# Side-chain changes in a nanobody against a Streptomyces YozE SAM-like protein

The site on this YozE SAM-like domain-containing protein from Streptomyces poses a mixed chemical problem. Its helices and loops place aromatic and aliphatic side chains beside arginines and aspartates, so a binder must cover nonpolar surface while leaving nearby charges with either water or a partner. All structures and binding effects described here are computed, and none is an experimental finding.

Target sequence, possibly one domain of the protein: MNDTADFTRWLKSHTDELNRLGSFARAVANDPHWPAAATVETYREYLEGRGAAPEVIDTLRQAWNEFQHQPHSH

Starting nanobody sequence: EVQLVESGGGLVQPGGSLTLSCAASGFTISNHALAWYRQAPGKKRELVAFIEIDGAAYYMDSVKGRFTISRDNAKNSVYLQMNSLRAEDTAVYYCAAFFPDSWQWSWGQGTLVTVSS

Co-folded model of the target and the binder:
């Protein structure tokens, strides 16, 4: 229902990583318009509306998938 | 045209200090997060320091206490003060700015820092 609030918090715990996830997390942490407590589809629509590259959309999808398979998502 | 131009790189002895500057043009930095990255020979690019729009700064563990990122909105510039330099700090240093409106980072060309005795 609102696993997406936990998703943003989970993302922000990765801001020190030197990979695509870390880069994505840092951008989220510094986007003042990043949607609060939203579905993954809302985040995808938001990013597409900003003109984010397809690689960014793929990263969102991968990050969401990783979040869903973590113990914290239970 | 959005541009970020790094300067201040050079050869410095271990234990020395160096200040890197990054001048922005084509936009005002006041509403953008800024970062310094570095890439050492044969290594992947890594985040060194990050400064949020509100001025909160974050550092990789190996540079914490030695490096300071700062922004000067009036000069449209971002800086990296590097103290107590070590050989492992040798790298090309890149300035970057995050653009939330297009959801992308813009990068400079880099400036080389060499720490050698």
């Amino acid at each position: 229902m609102n696993d997406t609030a936990d998703f943003t918090r989970w993302l922000k715990s990765h801001t020190d990583e030197l990979n695509r996830l870390g880069s994505f997390a840092r951008a989220v942490a510094n986007d003042p318009h990043w949607p609060a407590a939203a579905t993954v589809e809302t985040y995808r629509e938001y990013l597409e509306g900003r003109g984010a590259a397809p690689e960014v959309i793929d990263t969102l999808r991968q990050a969401w998938n990783e979040f869903q398979h973590q113990p914290h998502s239970h | 045209e959005v541009q970020l131009v790094e300067s201040g790189g050079g050869l410095v002895q271990p234990g020395g200090s160096l200040t890197l500057s990054c001048a922005a043009s084509g936009f005002t930095i006041s509403n953008h997060a800024l970062a310094w990255y570095r890439q050492a020979p044969g290594k992947k690019r890594e985040l060194v320091a990050f400064i949020e729009i509100d001025g909160a700064a974050y550092y990789m563990d190996s540079v914490k206490g030695r490096f300071t990122i700062s922004r000067d909105n009036a000069k449209n510039s971002v800086y990296l003060q590097m103290n107590s330099l070590r050989a492992e700090d040798t790298a090309v240093y890149y300035c970057a700015a995050f653009f939330p409106d297009s959801w992308q980072w813009s990068w400079g060309q880099g400036t080389l820092v060499t720490v050698s005795s």

Numbering is sequential along each chain and follows no antibody scheme. In the starting model, the binder's third complementarity-determining loop (CDR3) sets W103 against target F24, A27, V28, W34, L47, R50 and V56, with a hydrogen bond to D31. Binder F98 and P100 rest on target A27 and P32, respectively, and binder D101 forms a salt bridge with target R50. Binder A33 and E52 meet target N30, while framework L47 meets target L18.

Each step changes the binder in the best design so far, called the parent.

## Step 1: N to D at position 31, A to K at 56, F to H at 99

This set is predicted to underperform the parent and is dropped. The original residues, in CDR1, CDR2 and CDR3 respectively, have no stable contact with the target, and the variant cannot be placed reliably. Contacts do not explain the loss.

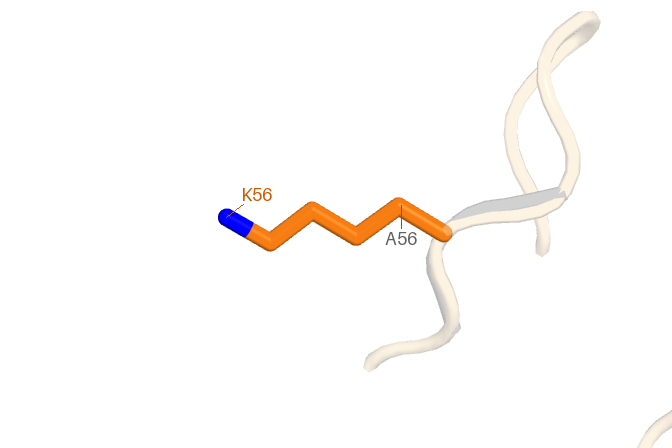
A to K at position 56, overlaid on the parent's pose, with the old side chain gray and the new orange; target residues, otherwise blue, are too distant to appear. Each close-up shows one of several predicted models, with close polar atoms joined by dashes; some don't hold up in repeat predictions, and the text doesn't count them.

## Step 2: A to Q at position 33, S to Y at 102, W to S at 105

The modelled interface is likely worse than that of the parent, which is retained. There, A33 in CDR1 sits against target N30, while in CDR3 S102 grazes target R50, G51 and A52, and W105 grazes target S23. Larger residues at 33 and 102 may crowd the interface, but the variant's position is uncertain.

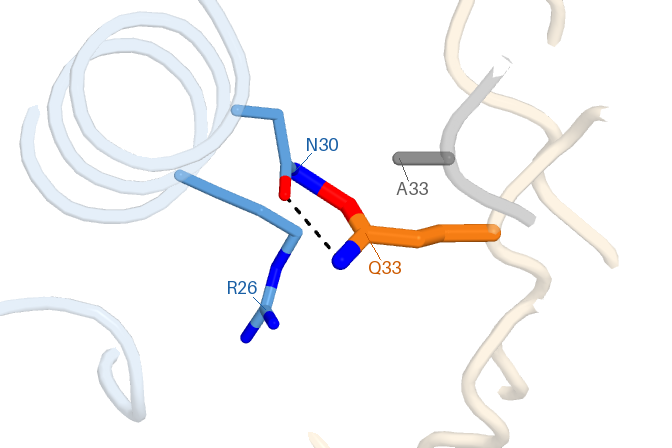
A to Q at position 33, with target R26 and N30.

## Step 3: F to I at position 98, S to Y at 102

Modelling this CDR3 pair suggests poorer binding, and neither change is kept. Isoleucine removes the flat ring lying on target A27, and tyrosine adds bulk where serine only brushes the target. Either could disturb the fit, and no dependable pose emerges to distinguish them.

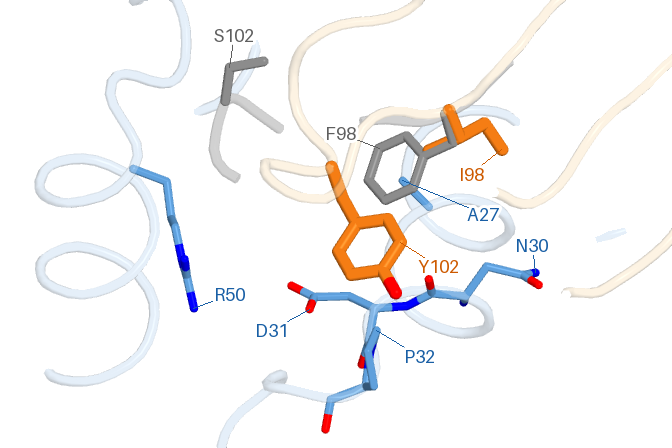
S to Y at position 102 and F to I at 98, overlaid on the parent's pose, with target A27, N30, D31, P32 and R50.

## Step 4: A to K at position 56, D to E at 101, Q to R at 104

Owing to these changes, the complex is predicted to strengthen, and all three carry forward. In CDR3, R104 hydrogen-bonds to the backbone of target G51, where glutamine has no lasting contact. E101 gives up the salt bridge and only grazes target R50. Position 56 remains without a partner, while binder Y58 gains packing on target T15. The new contacts may outweigh the lost ion pair, although no single change can be credited.

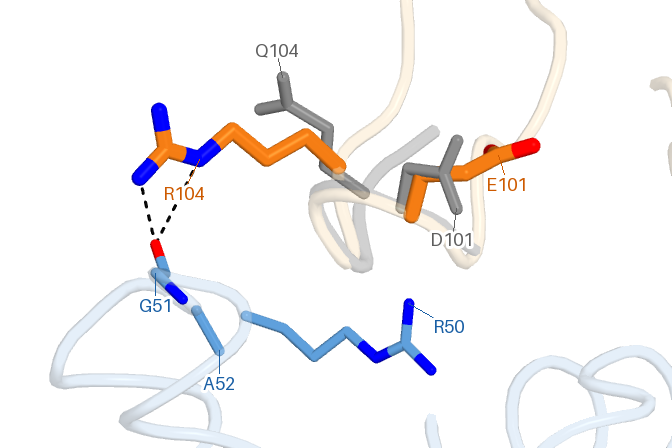
Q to R at position 104 and D to E at 101, with target R50, G51 and A52.

## Step 5: E to Q at position 101, W to F at 103, R to K at 104

This set falls far below the parent in the prediction and is discarded, with no reliable pose. Binder E101 has little contact to lose. Phenylalanine, however, is smaller than W103 and cannot donate its hydrogen bond to target D31, and lysine may not reproduce arginine's bond to target G51. Conservative changes can still remove specific chemistry.

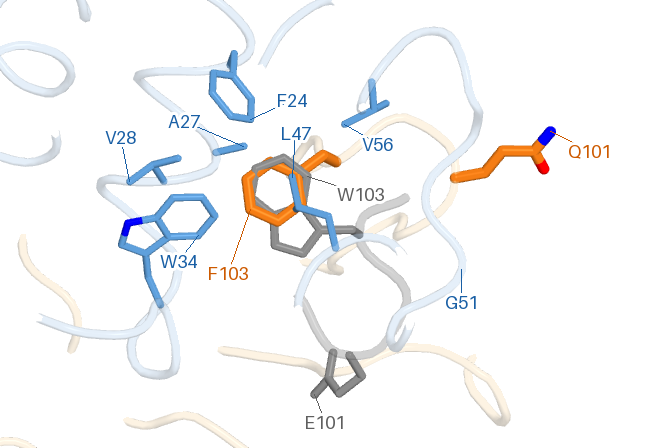
W to F at position 103 and E to Q at 101, with target F24, A27, V28, W34, L47, G51 and V56.

## Step 6: D to G at position 54

The computed interface is likely better than the parent's, and G54 is adopted. Neither residue at this CDR2 position steadily touches the target, so contacts do not account for the gain. Removing a negative charge or freeing the loop backbone might contribute.

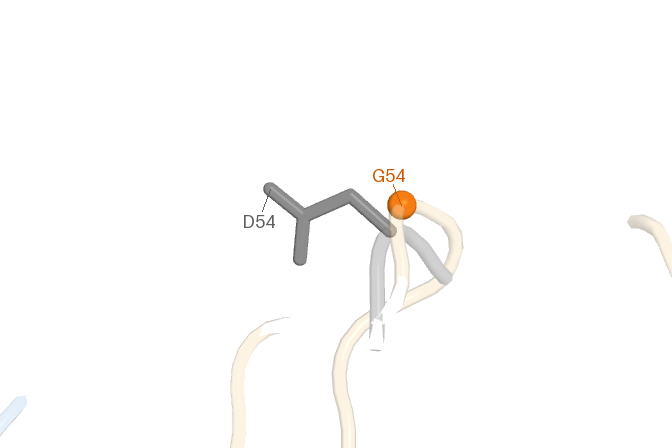
D to G at position 54, with no target residue near enough to draw.

## Step 7: F to V at position 98

Modelling valine here suggests much poorer binding, so F98 stays. The parent's ring lies against target A27, whereas the variant has no well-defined placement. Because this change stands alone, the loss belongs to position 98. A short, branched side chain probably cannot cover the small alanine or support CDR3 as the ring does.

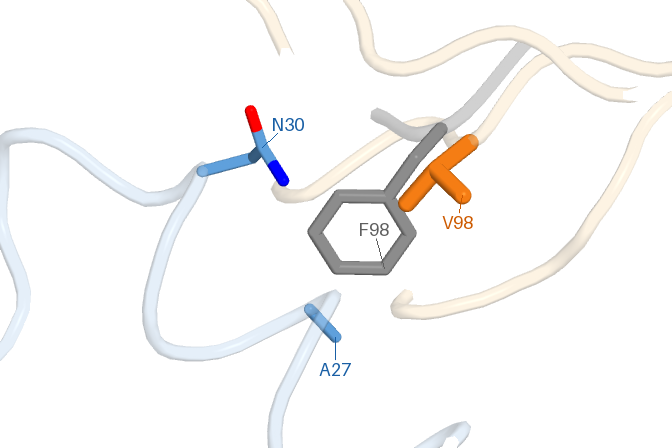
F to V at position 98, with target A27 and N30.

## Step 8: F to N at position 50, P to E at 100, S to D at 102

With these changes the predicted complex weakens sharply, and the parent stands. Binder F50 in CDR2 normally lies against target R26, and P100 against target D31 and P32. The variant replaces both nonpolar surfaces and may bring unfavorable negative charge near target D31, although its geometry is unresolved.

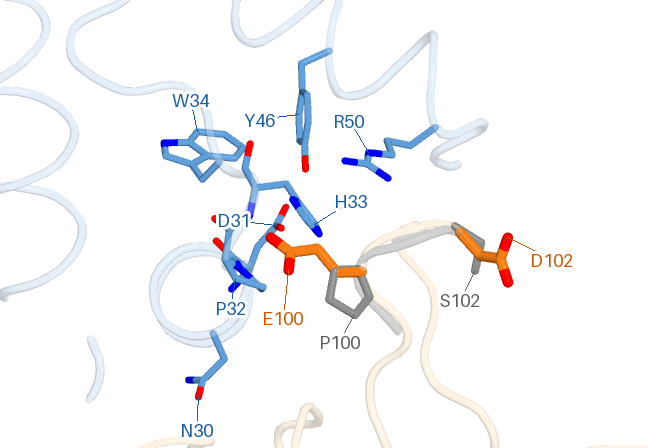
P to E at position 100 and S to D at 102, overlaid on the parent's pose, with target residues including D31, P32, Y46 and R50.

## Step 9: F to E at position 50, P to Q at 100, W to V at 103

This set is expected to underperform the parent by a wide margin and is rejected. It alters the packing on target R26 and P32, and leaves a small valine where tryptophan spans a broad nonpolar patch. Glutamate could in principle pair with target R26, but no credible pose supports that.

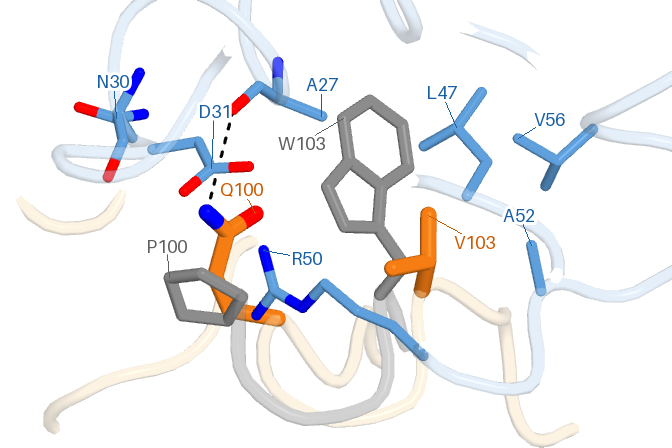
W to V at position 103 and P to Q at 100, with target residues including A27, D31, L47, R50 and V56.

## Step 10: A to V at position 33, I to L at 53, S to D at 102

The modelled interface is likely far worse, and the parent is kept. Binder A33 and I53, the latter in CDR2, both sit against target N30, so altered branching may spoil a close fit. Any attraction between the new aspartate and target R50 appears insufficient to compensate. The variant's own contacts cannot be assigned.

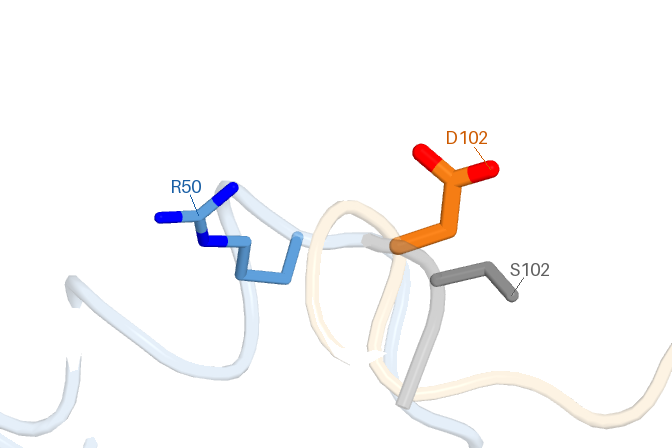
S to D at position 102, with target R50.

## Step 11: I to N at position 53

The calculation for asparagine suggests poorer binding, and I53 remains. The backbone hydrogen bond to target N30 survives, but packing against that residue disappears. The isoleucine side chain therefore seems to supply useful surface even against a polar neighbor.

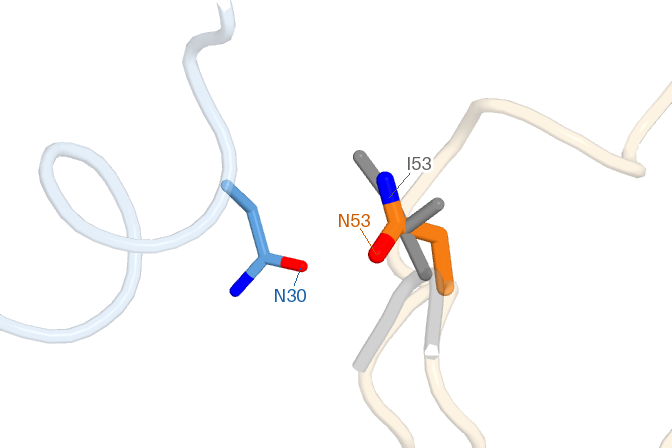
I to N at position 53, with target N30.

## Step 12: N to T at position 31, S to T at 102

Owing to the two threonines, the modelled complex strengthens, and both enter the parent. Position 31 still lacks a stable contact, and T102 skims target R50, G51 and A52 just as serine does. The contacts leave the gain unexplained, though threonine's branching could restrain either loop.

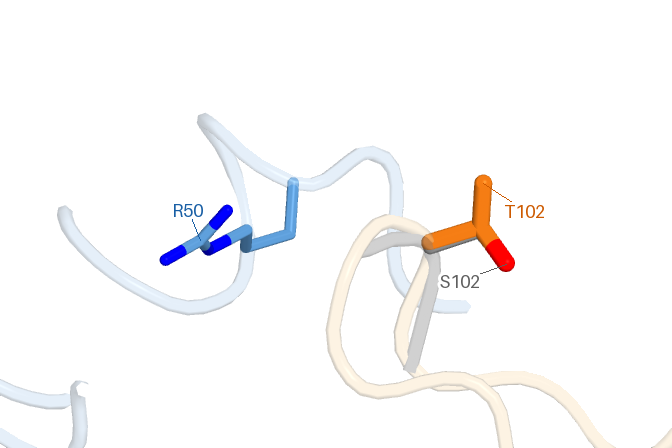
S to T at position 102, with target R50.

## Step 13: W to Y at position 103, R to Q at 104

This pair is predicted to trail the parent badly and is set aside, lacking a trustworthy pose. Tyrosine is aromatic and can donate a hydrogen bond, but may not reach target D31 while covering the same patch as tryptophan. Glutamine also replaces an arginine that bonds to target G51 and rests on A53, so the loss could arise at either position.

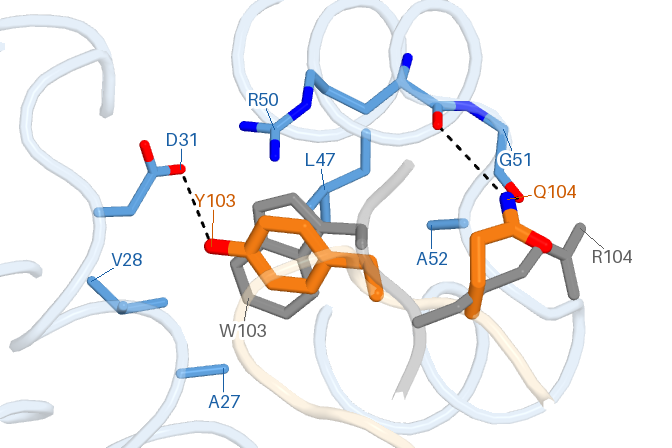
W to Y at position 103 and R to Q at 104, with target residues including V28, D31, L47, R50 and G51.

## Step 14: Y to G at position 58, W to N at 105

The predicted interface is likely better than the parent's, and both changes carry forward. Binder Y58 in CDR2 hydrogen-bonds to target T15 and lies against T15, D16 and R26; glycine keeps none of this. Position 105 has no stable contact before or after.

Elsewhere in CDR2, K56 gains a salt bridge with target D16, F50 gains packing on target L18, and E52 shifts from target N30 to R26. Binder I53 loses its backbone bond to target N30. Removing the tyrosine may let the loop settle more favorably, although the two changes are not tested separately.

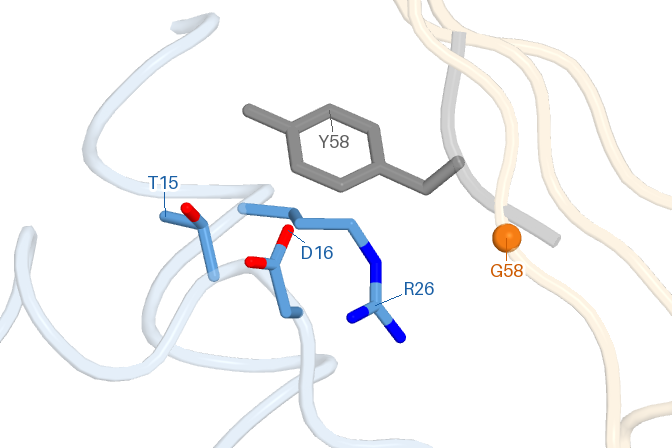
Y to G at position 58, with target T15, D16 and R26.

## Step 15: K to T at position 56, F to Y at 98

Modelling this pair suggests much poorer binding, with no settled pose, and the parent is unchanged. Threonine cannot form the salt bridge with target D16. Tyrosine adds a hydroxyl to the ring lying on target A27, where it may lack room or a polar partner.

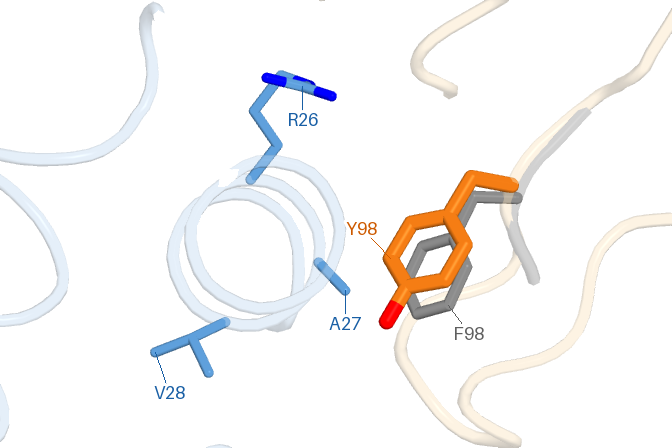
F to Y at position 98, overlaid on the parent's pose, with target R26, A27 and V28.

## Step 16: E to D at position 101

With aspartate restored, the complex is predicted to hold about as well as before, so E101 is retained. D101 recovers the salt bridge with target R50, which glutamate only brushes. The cost of stripping water from both charges may cancel their attraction.

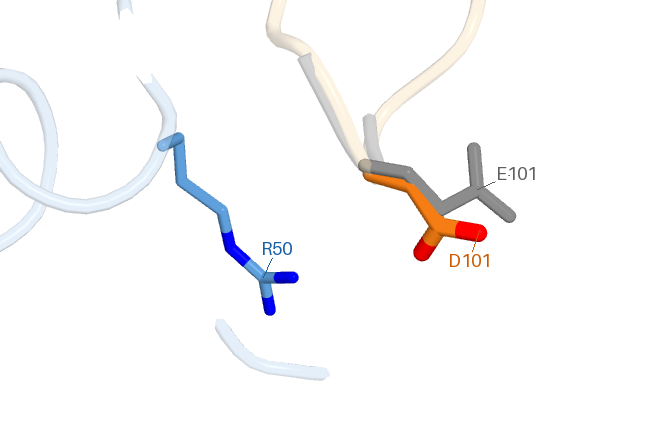
E to D at position 101, with target R50.

## Step 17: K to T at position 56, W to F at 103

This pair greatly underperforms the parent in the model and is dropped. It removes the charge paired with target D16 and the ring NH available to target D31, and shrinks the main packing side chain. The variant cannot be positioned confidently, and either change could be responsible.

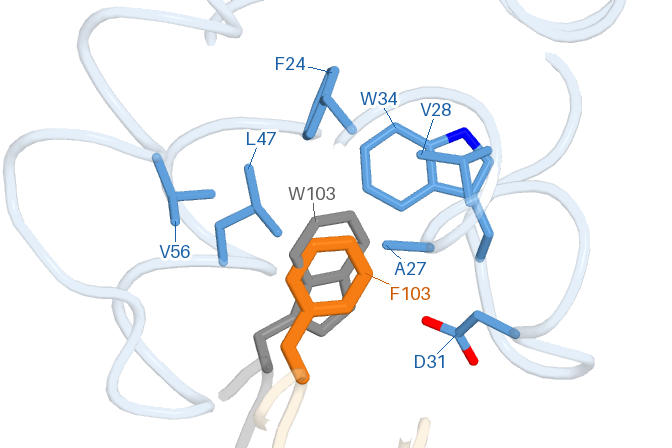
W to F at position 103, with target F24, A27, V28, D31, W34, L47 and V56.

## Step 18: F to N at position 98, R to S at 104

The computed interface is likely worse than that of the parent, which is kept. Binder N98 scarcely reaches target A27, and S104 loses both the bond to target G51 and the packing on A53. Binder P100 also loses its packing on target P32, suggesting a wider loosening of CDR3.

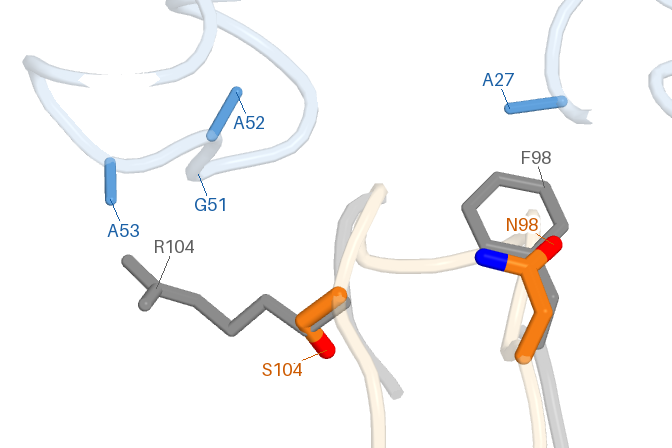
R to S at position 104 and F to N at 98, with target A27, G51, A52 and A53.

## The final design

The best design is the product of step 14, and it is predicted to bind far better than the starting nanobody, with a confidently modelled interface. It carries T31, G54, K56, G58, E101, T102, R104 and N105.

Final nanobody sequence: EVQLVESGGGLVQPGGSLTLSCAASGFTISTHALAWYRQAPGKKRELVAFIEIGGKAGYMDSVKGRFTISRDNAKNSVYLQMNSLRAEDTAVYYCAAFFPETWRNSWGQGTLVTVSS

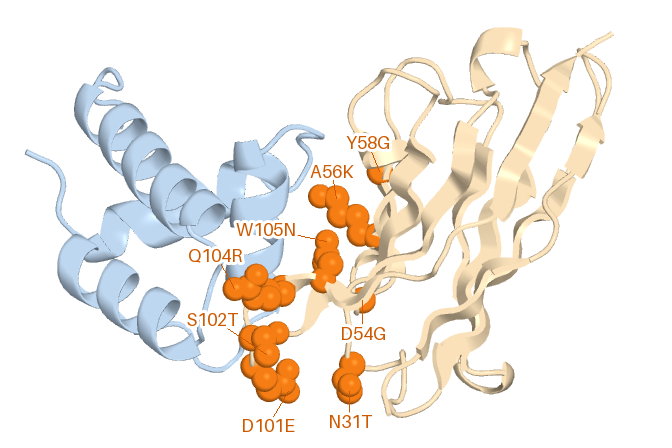
The final complex, with the target pale blue, the binder pale orange, and side chains that differ from the start as orange spheres.

## What the target favors in a binder

The predictions favor a CDR3 built around W103, whose indole combines broad nonpolar packing with a hydrogen bond to target D31. Every variant with F, Y or V there fares far worse, though each carries other changes. Position 98 favors phenylalanine over target A27: valine alone causes a large predicted loss, and I, Y and N appear only in losing sets. Binder P100 against target D31 and P32, and the long R104 reaching target G51 and A53, complete this loop's contacts.

Outside CDR3, the favored design sets a small A33 and a nonpolar I53 against target N30, L47 and F50 against target L18, F50 and E52 against target R26, and a positive K56 beside target D16. Glycine is preferred to aspartate at 54, while T31, G58, T102 and N105 are supported only in combination.

The predictions argue against shrinking the aromatics at 98 and 103 or placing asparagine at 53. Less directly, they disfavor enlarging position 33, making 50 or 100 polar, and placing tyrosine or aspartate at 102. A salt bridge from position 101 to target R50 brings no evident predicted benefit.